# Antibody recognition of holo-[acyl-carrier-protein] synthase

Target, holo-[acyl-carrier-protein] synthase from unclassified Bacillota (residues unprefixed): MIGVDIIKISRVYNLQDDFPERILSSDEYKRYLSFEDEENKARFLATRWASKEAYVKASGNKTIDFRKISVMSDESGRPHLYVNGKECGEVSLSHDGYAIAVVLIKE

Starting antibody Fv (heavy chain H: and light chain L:, each numbered sequentially): VH: EVQLQESGPSLVKPSQTLSLTCSVTGDSIDRNSLSWIRKFPGNKLEYMGYINLPGNKYYHPSLKSRISITRDTSKNQHYLQLSSVTTEDTATYYCANPNLEYWGEGTLVTVSA VL: DIVLTQSPATLSVTPGDSVSLSCRASQSVRLLLHWYQQKSHESPRLLIKYANKLASGIPSRFSGSGSGTDFTLSINSVETEDFGMYFCQQSLKNPYTFGGGTKLEIK

Here is the predicted structure of the unmutated complex.
Amino acid sequence: MIGVDIIKISRVYNLQDDFPERILSSDEYKRYLSFEDEENKARFLATRWASKEAYVKASGNKTIDFRKISVMSDESGRPHLYVNGKECGEVSLSHDGYAIAVVLIKE
Amino acid sequence: EVQLQESGPSLVKPSQTLSLTCSVTGDSIDRNSLSWIRKFPGNKLEYMGYINLPGNKYYHPSLKSRISITRDTSKNQHYLQLSSVTTEDTATYYCANPNLEYWGEGTLVTVSA
Amino acid sequence: DIVLTQSPATLSVTPGDSVSLSCRASQSVRLLLHWYQQKSHESPRLLIKYANKLASGIPSRFSGSGSGTDFTLSINSVETEDFGMYFCQQSLKNPYTFGGGTKLEIK
């Protein structure tokens, strides 16, 4: 099952101040706050948001708490998707004014 | 909710390797990622290092040549090894989740001849 | 390393007093400053995360403020259960570091 989502990065500037905490896992939130540059913060938030939406489309799990999903990069910079601490499927991210995420869940 | 418990020897001789296990129970995103912290006599806390979800590791620079942090996700266990210990490594050792929100009970390790 | 300097080293108070504990960072940690309580023979307990966010299960008499380099933990109307050690901790830059602690003791 494949899910895809696209989010205009500029949308994150209009969200409520607590939105990142409501959707980011604890380790994502720490990473998010570590960025000094607002553009990098916006891109990080948008890509993780798109990833979690793409996961919902791929998995059909419409009730999952987004904070239980963590998208973290390994040492090579490749992103990995974790649900409740367990790696789930594959994820790929790209951005250019928009954030796009693709999630593949193998059967 | 996550529960953490350190286990291992309480006495280690100088030059030996200190080996600790952290057993993790509970249903949490933090089950497979962990930090190690130690508290020296005199109330000084030192962040030793971590292993994160992808398996990336960070080690405190002062420990880098002597420390190993590993895990066995099938057993829900994390391991700390600190080689070539001296009396200066006497401390209470804690495991904690990455955000240091949940801590184990801690285990005192004394390095003494 | 980022040095966290806590003051005072010891604070003697009577239950019911309101108190403030200081943590100063040697360089900006922005909002990535956290407060812990540690009582005798116990593990550290998270009180305040990200400078001013109350951790789950922590009484509302605790609060945090500050950003950058100067941070304060406040306890409104100290209770007998509040005596013990208090540590600040930064998570902006590795190695993460702790302050030297403030001992809150009964007068």
């Amino acid at each position: 099952m494949i899910g895809v989502d696209i989010i205009k990065i500029s949308r994150v500037y209009n969200l409520q101040d607590d939105f990142p905490e409501r959707i980011l896992s604890s380790d994502e939130y720490k990473r998010y706050l570590s960025f000094e540059d607002e553009e990098n913060k916006a891109r990080f938030l948008a890509t993780r948001w798109a990833s979690k939406e793409a996961y919902v489309k791929a998995s059909g799990n419409k009730t999952i708490d987004f904070r239980k999903i963590s998208v973290m990069s390994d040492e090579s910079g490749r992103p990995h998707l974790y649900v409740n601490g367990k790696e789930c499927g594959e994820v790929s991210l790209s951005h250019d004014g928009y954030a796009i995420a693709v999630v593949l869940i193998k059967e | 909710e996550v529960q953490l418990q350190e286990s291992g020897p309480s006495l280690v001789k100088p030059s030996q390797t200190l080996s600790l296990t952290c057993s993790v129970t509970g249903d949490s995103i933090d089950r497979n990622s962990l930090s190690w912290i130690r508290k020296f006599p005199g109330n000084k806390l030192e962040y030793m290092g971590y292993i994160n979800l992808p398996g990336n590791k960070y080690y405190h620079p002062s420990l880098k040549s002597r420390i190993s942090i590993t895990r066995d996700t099938s057993k829900n266990q994390h391991y700390l090894q600190l080689s070539s210990v001296t009396t200066e490594d006497t401390a209470t050792y804690y495991c904690a989740n990455p955000n240091l929100e949940y801590w184990g009970e801690g285990t005192l390790v004394t390095v003494s001849a | 390393d980022i040095v966290l300097t806590q003051s005072p080293a010891t604070l003697s108070v009577t239950p019911g007093d309101s108190v403030s504990l200081s943590c100063r960072a040697s360089q900006s940690v922005r909002l990535l400053l956290h407060w812990y309580q540690q009582k005798s023979h116990e593990s550290p307990r998270l009180l305040i995360k990200y400078a001013n966010k109350l951790a789950s299960g922590i009484p509302s008499r605790f609060s945090g403020s500050g950003s950058g380099t100067d941070f304060t933990l406040s306890i409104n109307s100290v209770e007998t259960e509040d005596f013990g050690m208090y540590f600040c901790q930064q998570s902006l830059k590795n190695p993460y570091t702790f302050g030297g602690g403030t001992k809150l003791e009964i007068k």

All structures and binding changes came from computed predictions rather than measurements.

## The light chain near Ser34 and Glu36

L:Arg30Lys + L:Leu92Glu was predicted to impair binding severely. L:Arg30, in CDR-L1, had hydrogen-bonded to the target backbone at Leu33 and Ser34; lysine kept the Ser34 bond and formed a salt bridge with Glu36. In CDR-L3, glutamate gave up the leucine's packing against Ser34 and brought a negative charge near Glu36. Repulsion may have contributed, but neither mutation was tested alone.

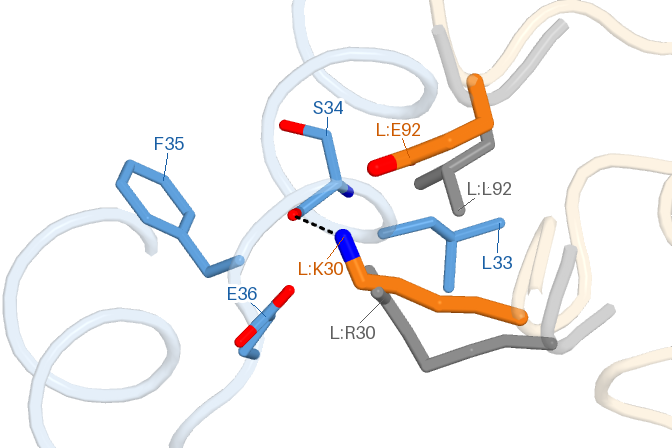
L:Arg30Lys + L:Leu92Glu beside Leu33, Ser34 and Glu36, with old side chains gray, new ones orange and target residues blue. In every panel, a dashed line is a polar contact in that particular model; the text goes by what most predictions agree on, which may be fewer bonds.

## CDR-H1, CDR-H2 and CDR-L3

Given H:Pro54Ala, the variant was expected to bind far more weakly than the parent sequence. This CDR-H2 proline had rested against the strand residues Met72, Ser73, Asp74 and Tyr82, and with alanine the antibody could not be placed reliably. The ring probably supplied both a fitted surface and a restraint on the loop.

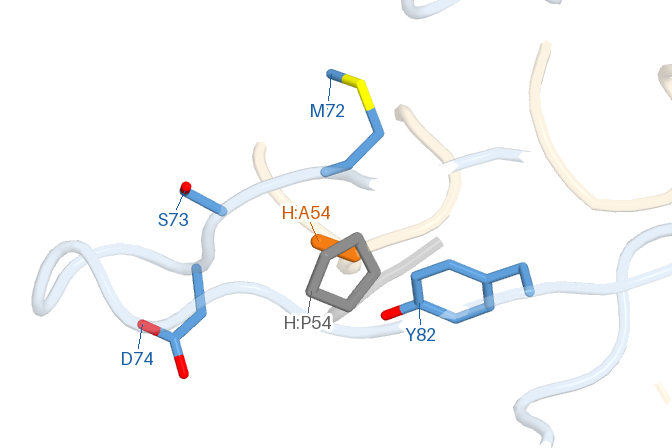
H:Pro54Ala beside Met72, Ser73, Asp74 and Tyr82.

In this binder, H:Ile29Val + L:Tyr96Arg sharply reduced predicted binding. H:Ile29, in CDR-H1, had packed against Lys68 and Asn84, while L:Tyr96, in CDR-L3, had grazed Lys30. No dependable binding geometry emerged, so poorer packing by valine and repulsion between arginine and Lys30 remained conjectures.

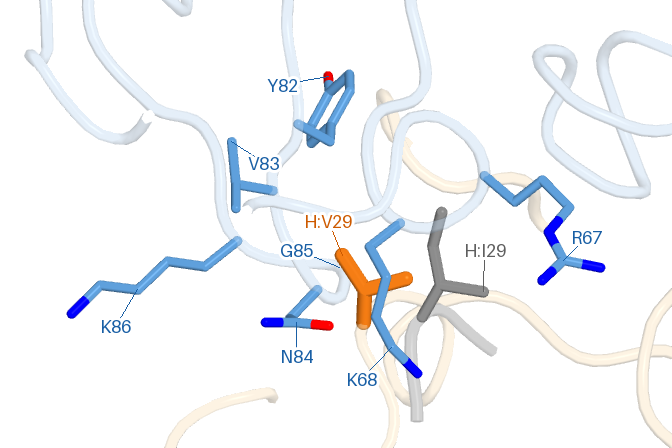
H:Ile29Val laid onto the parent's pose, near Lys68, Asn84 and Gly85.

Relative to the parent sequence, H:Asp30Met + L:Leu92Met + L:Tyr96Val was modelled to bind much worse. L:Leu92 had packed against Ser34, whereas H:Asp30 and L:Tyr96 had only brushed Ser26 and Lys30, respectively. The variant's placement was too uncertain to show what the new side chains did.

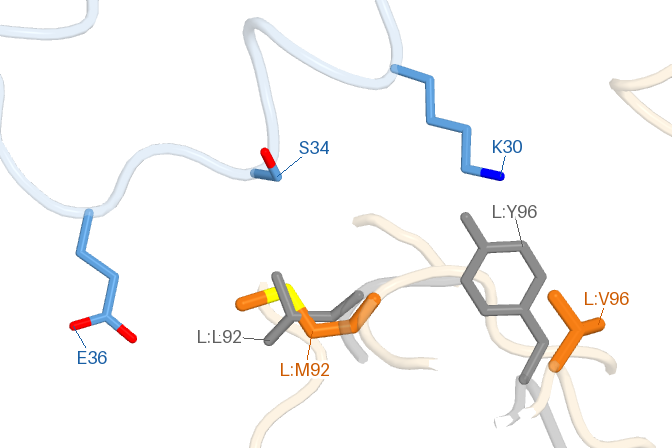
L:Leu92Met + L:Tyr96Val near Lys30, Ser34 and Glu36.

H:Tyr58Phe amounted to a loss for predicted binding. Neither ring held a lasting target contact from this CDR-H2 position, yet packing shifted elsewhere: H:Leu53 left Gly85 and L:Leu92 left Ser34, while H:Ile29 gained Ser25. The hydroxyl may have supported the loop indirectly, though the contacts gave no direct explanation.

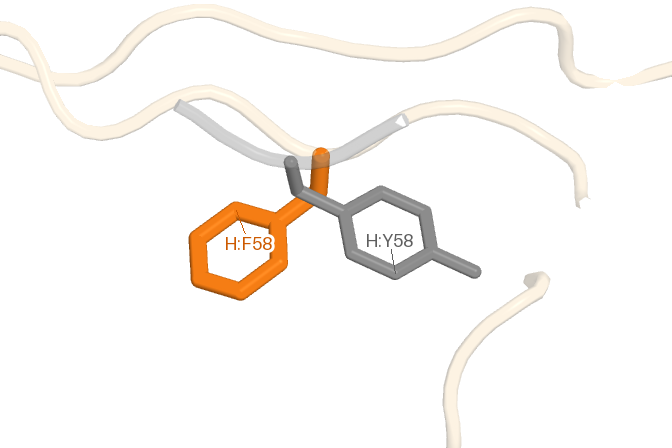
H:Tyr58Phe, with no target residue close enough to draw.

H:Asn32Met + H:Pro54Trp + L:Ser91Gln made a far poorer predicted binder than the parent sequence. The mutations removed the amide bonded to the Gly85 backbone, replaced the closely packed proline with a bulky indole, and enlarged a serine at the edge of Lys30. The complex could not be modelled with confidence, and the effects could not be separated.

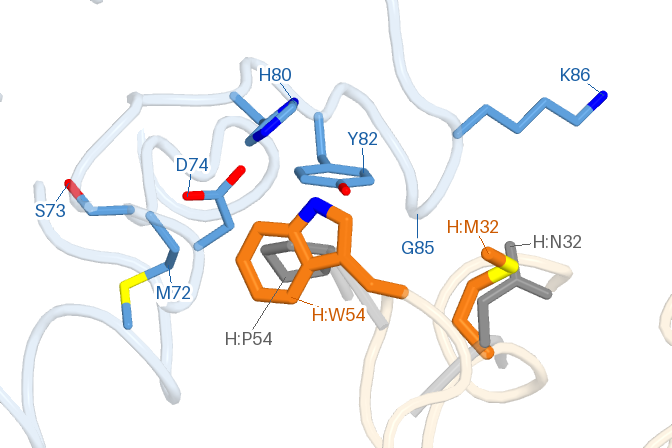
H:Asn32Met + H:Pro54Trp near Met72, Asp74, Tyr82 and Gly85.

L:Ser91Met was predicted to improve binding. Where the CDR-L3 serine had scarcely reached Lys30, methionine packed against it and hydrogen-bonded to it through its own backbone. A flexible, nonpolar side chain plausibly suited the lysine's hydrocarbon stem. L:Tyr50 also settled against Lys30 and H:Asn99 bonded to the Ser26 backbone, although H:Pro98 lost its backbone bond to Lys30. This variant became the parent sequence.

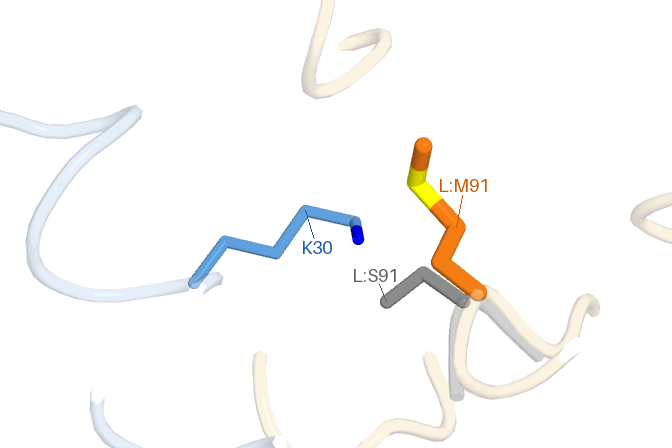
L:Ser91Met beside Lys30.

## The heavy chain around Lys68 and Asn84

Given H:Ser28Glu + H:Ile29Met + H:Pro98Ser, the variant was expected to fall short of the parent sequence. H:Glu28 only skimmed Asn84 and Gly85. H:Met29 packed against Lys68 and Asn84 but lacked the isoleucine's Ser70 contact and backbone bond to Asn84. In CDR-H3, H:Ser98 gained a hydrogen bond to Asp27, perhaps too little to offset bonds lost from H:Arg31 to Asn84 and from H:Asn99 to Ser26.

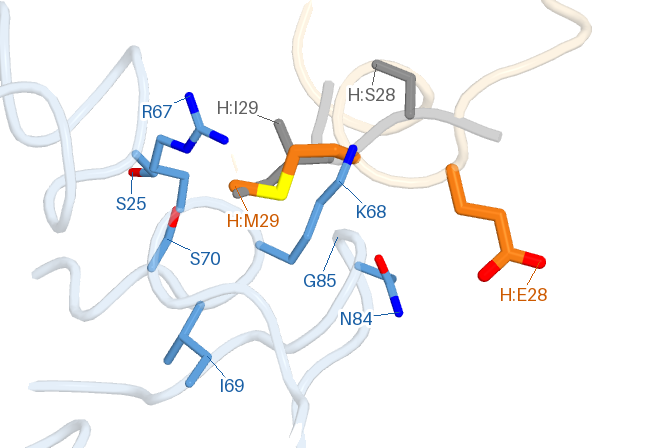
H:Ser28Glu + H:Ile29Met near Lys68, Ser70, Asn84 and Gly85.

In this binder, H:Arg31Phe greatly reduced computed binding. The CDR-H1 arginine had packed against Asn84 and bonded to its backbone, despite lying near the positive Lys86. Phenylalanine found no stable contact, and H:Ile29 lost Lys68 while L:Tyr50 and L:Met91 lost interactions with Lys30. That wider disturbance may have mattered more than losing the arginine itself.

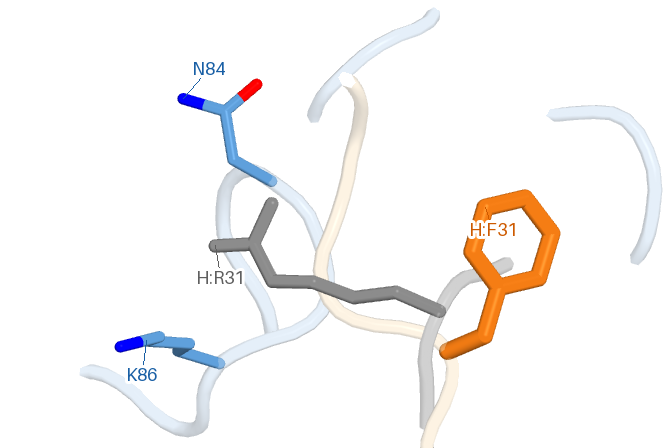
H:Arg31Phe beside Asn84 and Lys86.

Relative to the parent sequence, H:Ser28Glu alone was predicted to bind worse. Glutamate, like serine, made only glancing contact around Asn84, and H:Arg31 lost its bond to that residue's backbone. In this setting, the longer side chain apparently offered nothing in return.

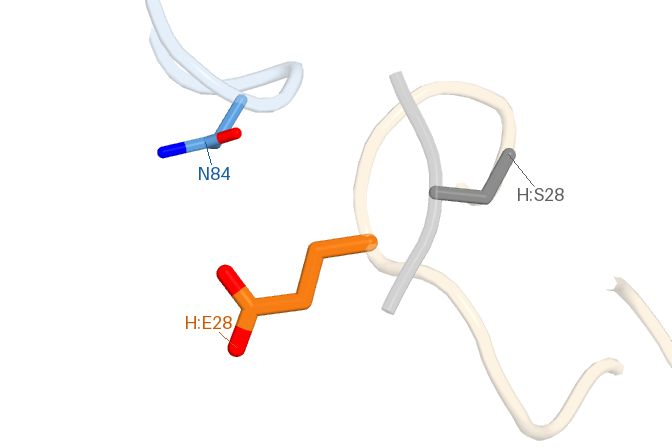
H:Ser28Glu beside Asn84.

H:Ser28Glu + H:Ile29Met + H:Asp30His amounted to a gain for predicted binding. H:Glu28 again stayed peripheral, and H:Met29 lay against Lys68 and Asn84. H:Arg31 lost its Asn84 bond but also its unfavorable proximity to Lys86. Histidine made no persistent contact where aspartate had grazed Ser26, so the contacts did not explain the gain. Since the other two mutations had fared worse alongside H:Pro98Ser, histidine may have helped through loop shape or charge. All three were carried forward.

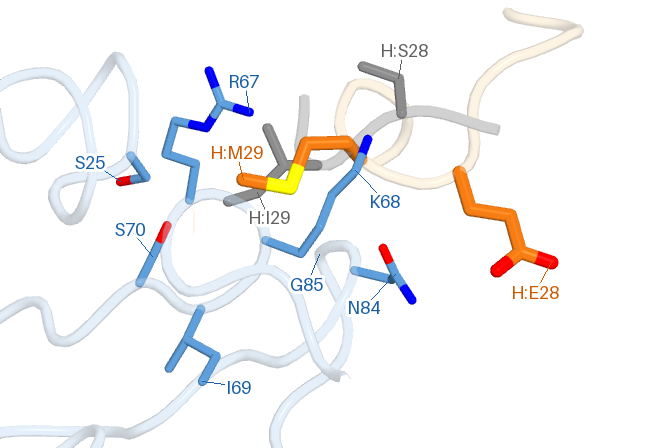
H:Ser28Glu + H:Ile29Met near Ser25, Lys68, Ser70 and Asn84.

H:Arg31Tyr + H:Leu34Ala made a better predicted binder than the parent sequence. Neither CDR-H1 position steadily engaged the target before or after, but H:Glu28 now packed against Asn84 and H:Asn99 against Lys30, suggesting an indirect adjustment of the loops. Unlike the earlier phenylalanine, tyrosine replaced an arginine that had already disengaged. Both mutations entered the parent sequence.

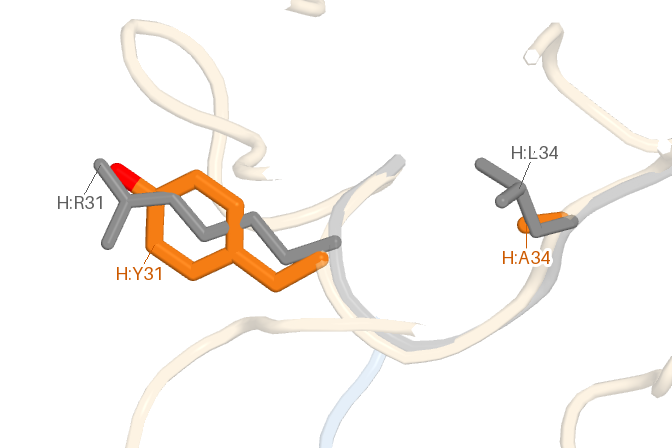
H:Arg31Tyr + H:Leu34Ala, with no target residue near enough to draw.

## CDR-L1 at Lys30 and Leu33

L:Leu32Asn was predicted to impair binding greatly. Leucine had lain against the helical residues Lys30 and Leu33, whereas asparagine held no consistent contact. The heavy chain also lost packing at Met72 and Lys30. A polar amide was probably a poor match for the hydrocarbon surface that leucine had covered.

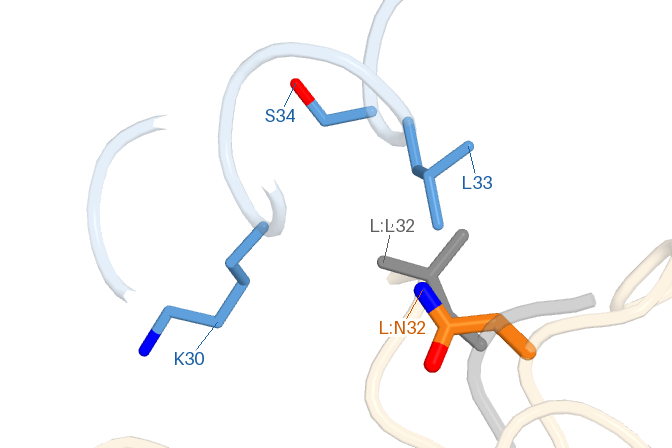
L:Leu32Asn beside Lys30, Leu33 and Ser34.

## The heavy chain from Lys68 to Gly85

Given H:Met29Thr + H:Pro54Asn + H:Asn56Tyr, the variant was expected to bind less well than the parent sequence. Threonine exchanged methionine's packing for a hydrogen bond to Lys68, and H:Asn54 hardly reached the surface that proline had occupied. H:Tyr56 leaned on Glu75 without the asparagine's bonds to the Ser73 and Glu75 backbone. New polar contacts, including a salt bridge from H:Asp27 to Lys68, apparently did not compensate.

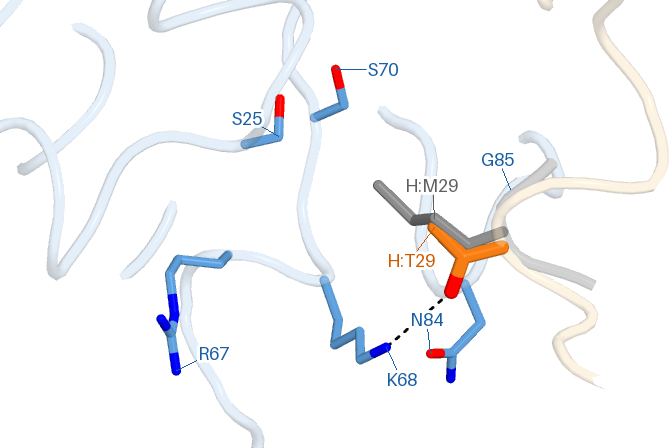
H:Met29Thr near Lys68, Ser70 and Asn84.

In this binder, H:Glu28Ser + H:Leu53Phe + H:Asn56Glu steeply lowered modelled binding. Serine traded packing against Asn84 for a bond to its backbone. Phenylalanine kept the leucine's contacts with Tyr82 and Gly85 but met Asp27 instead of Met72, which H:Asn52 and H:Pro54 also left. H:Glu56 retained the Glu75 backbone bond, lost that to Ser73, and placed like charges together at Glu75. Both repulsion and the uncovering of Met72 were plausible causes.

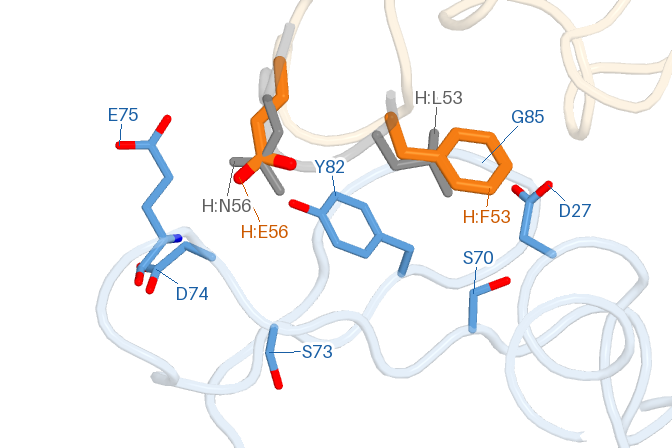
H:Leu53Phe + H:Asn56Glu near Asp27, Ser73, Glu75 and Tyr82.

Relative to the parent sequence, H:Asn32Ile was predicted to bind far worse. The nonpolar isoleucine could not reproduce the asparagine's hydrogen bond to the Gly85 backbone. H:Glu28 and H:Met29 lost their packing as well, suggesting that this bond had anchored CDR-H1.

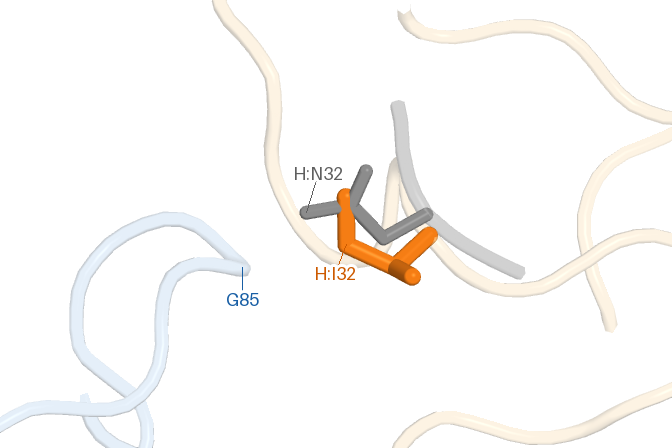
H:Asn32Ile beside Gly85.

## The whole interface

The best design carried H:Ser28Glu + H:Ile29Met + H:Asp30His + H:Arg31Tyr + H:Leu34Ala + L:Ser91Met. It was predicted to bind far better than the starting antibody, through a confidently modelled interface.

Final sequence: VH: EVQLQESGPSLVKPSQTLSLTCSVTGDEMHYNSASWIRKFPGNKLEYMGYINLPGNKYYHPSLKSRISITRDTSKNQHYLQLSSVTTEDTATYYCANPNLEYWGEGTLVTVSA VL: DIVLTQSPATLSVTPGDSVSLSCRASQSVRLLLHWYQQKSHESPRLLIKYANKLASGIPSRFSGSGSGTDFTLSINSVETEDFGMYFCQQMLKNPYTFGGGTKLEIK

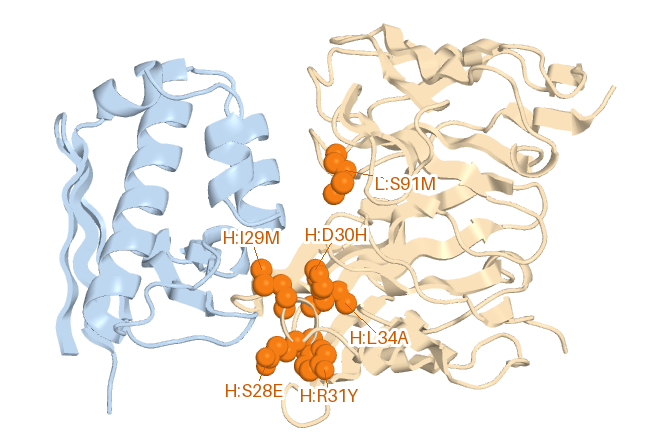
The final complex, with the target pale blue, the binder pale orange and side chains that differ from the start as orange spheres.

Along the target's Tyr29–Ser34 stretch, the predictions favored nonpolar side chains at L:Leu32 and L:Met91, accompanied by aromatic packing from L:Tyr50 and hydrogen bonds from L:Arg30 and H:Asn99. Over Met72 and Tyr82, they favored the compact ring of H:Pro54 beside the aliphatic H:Leu53. Neutral amides at H:Asn32 and H:Asn56 suited the target's backbone, while H:Met29 supplied packing against Lys68 and Asn84. The CDR-H1 mutations were favored in combination, since H:Ser28Glu alone weakened predicted binding.

The predictions disfavored alanine at H:54, a polar amide at L:32, isoleucine at H:32, and phenylalanine at H:31 or H:58. Acidic side chains facing Glu36 or Glu75 also appeared worth avoiding, although that evidence came only from combined mutations.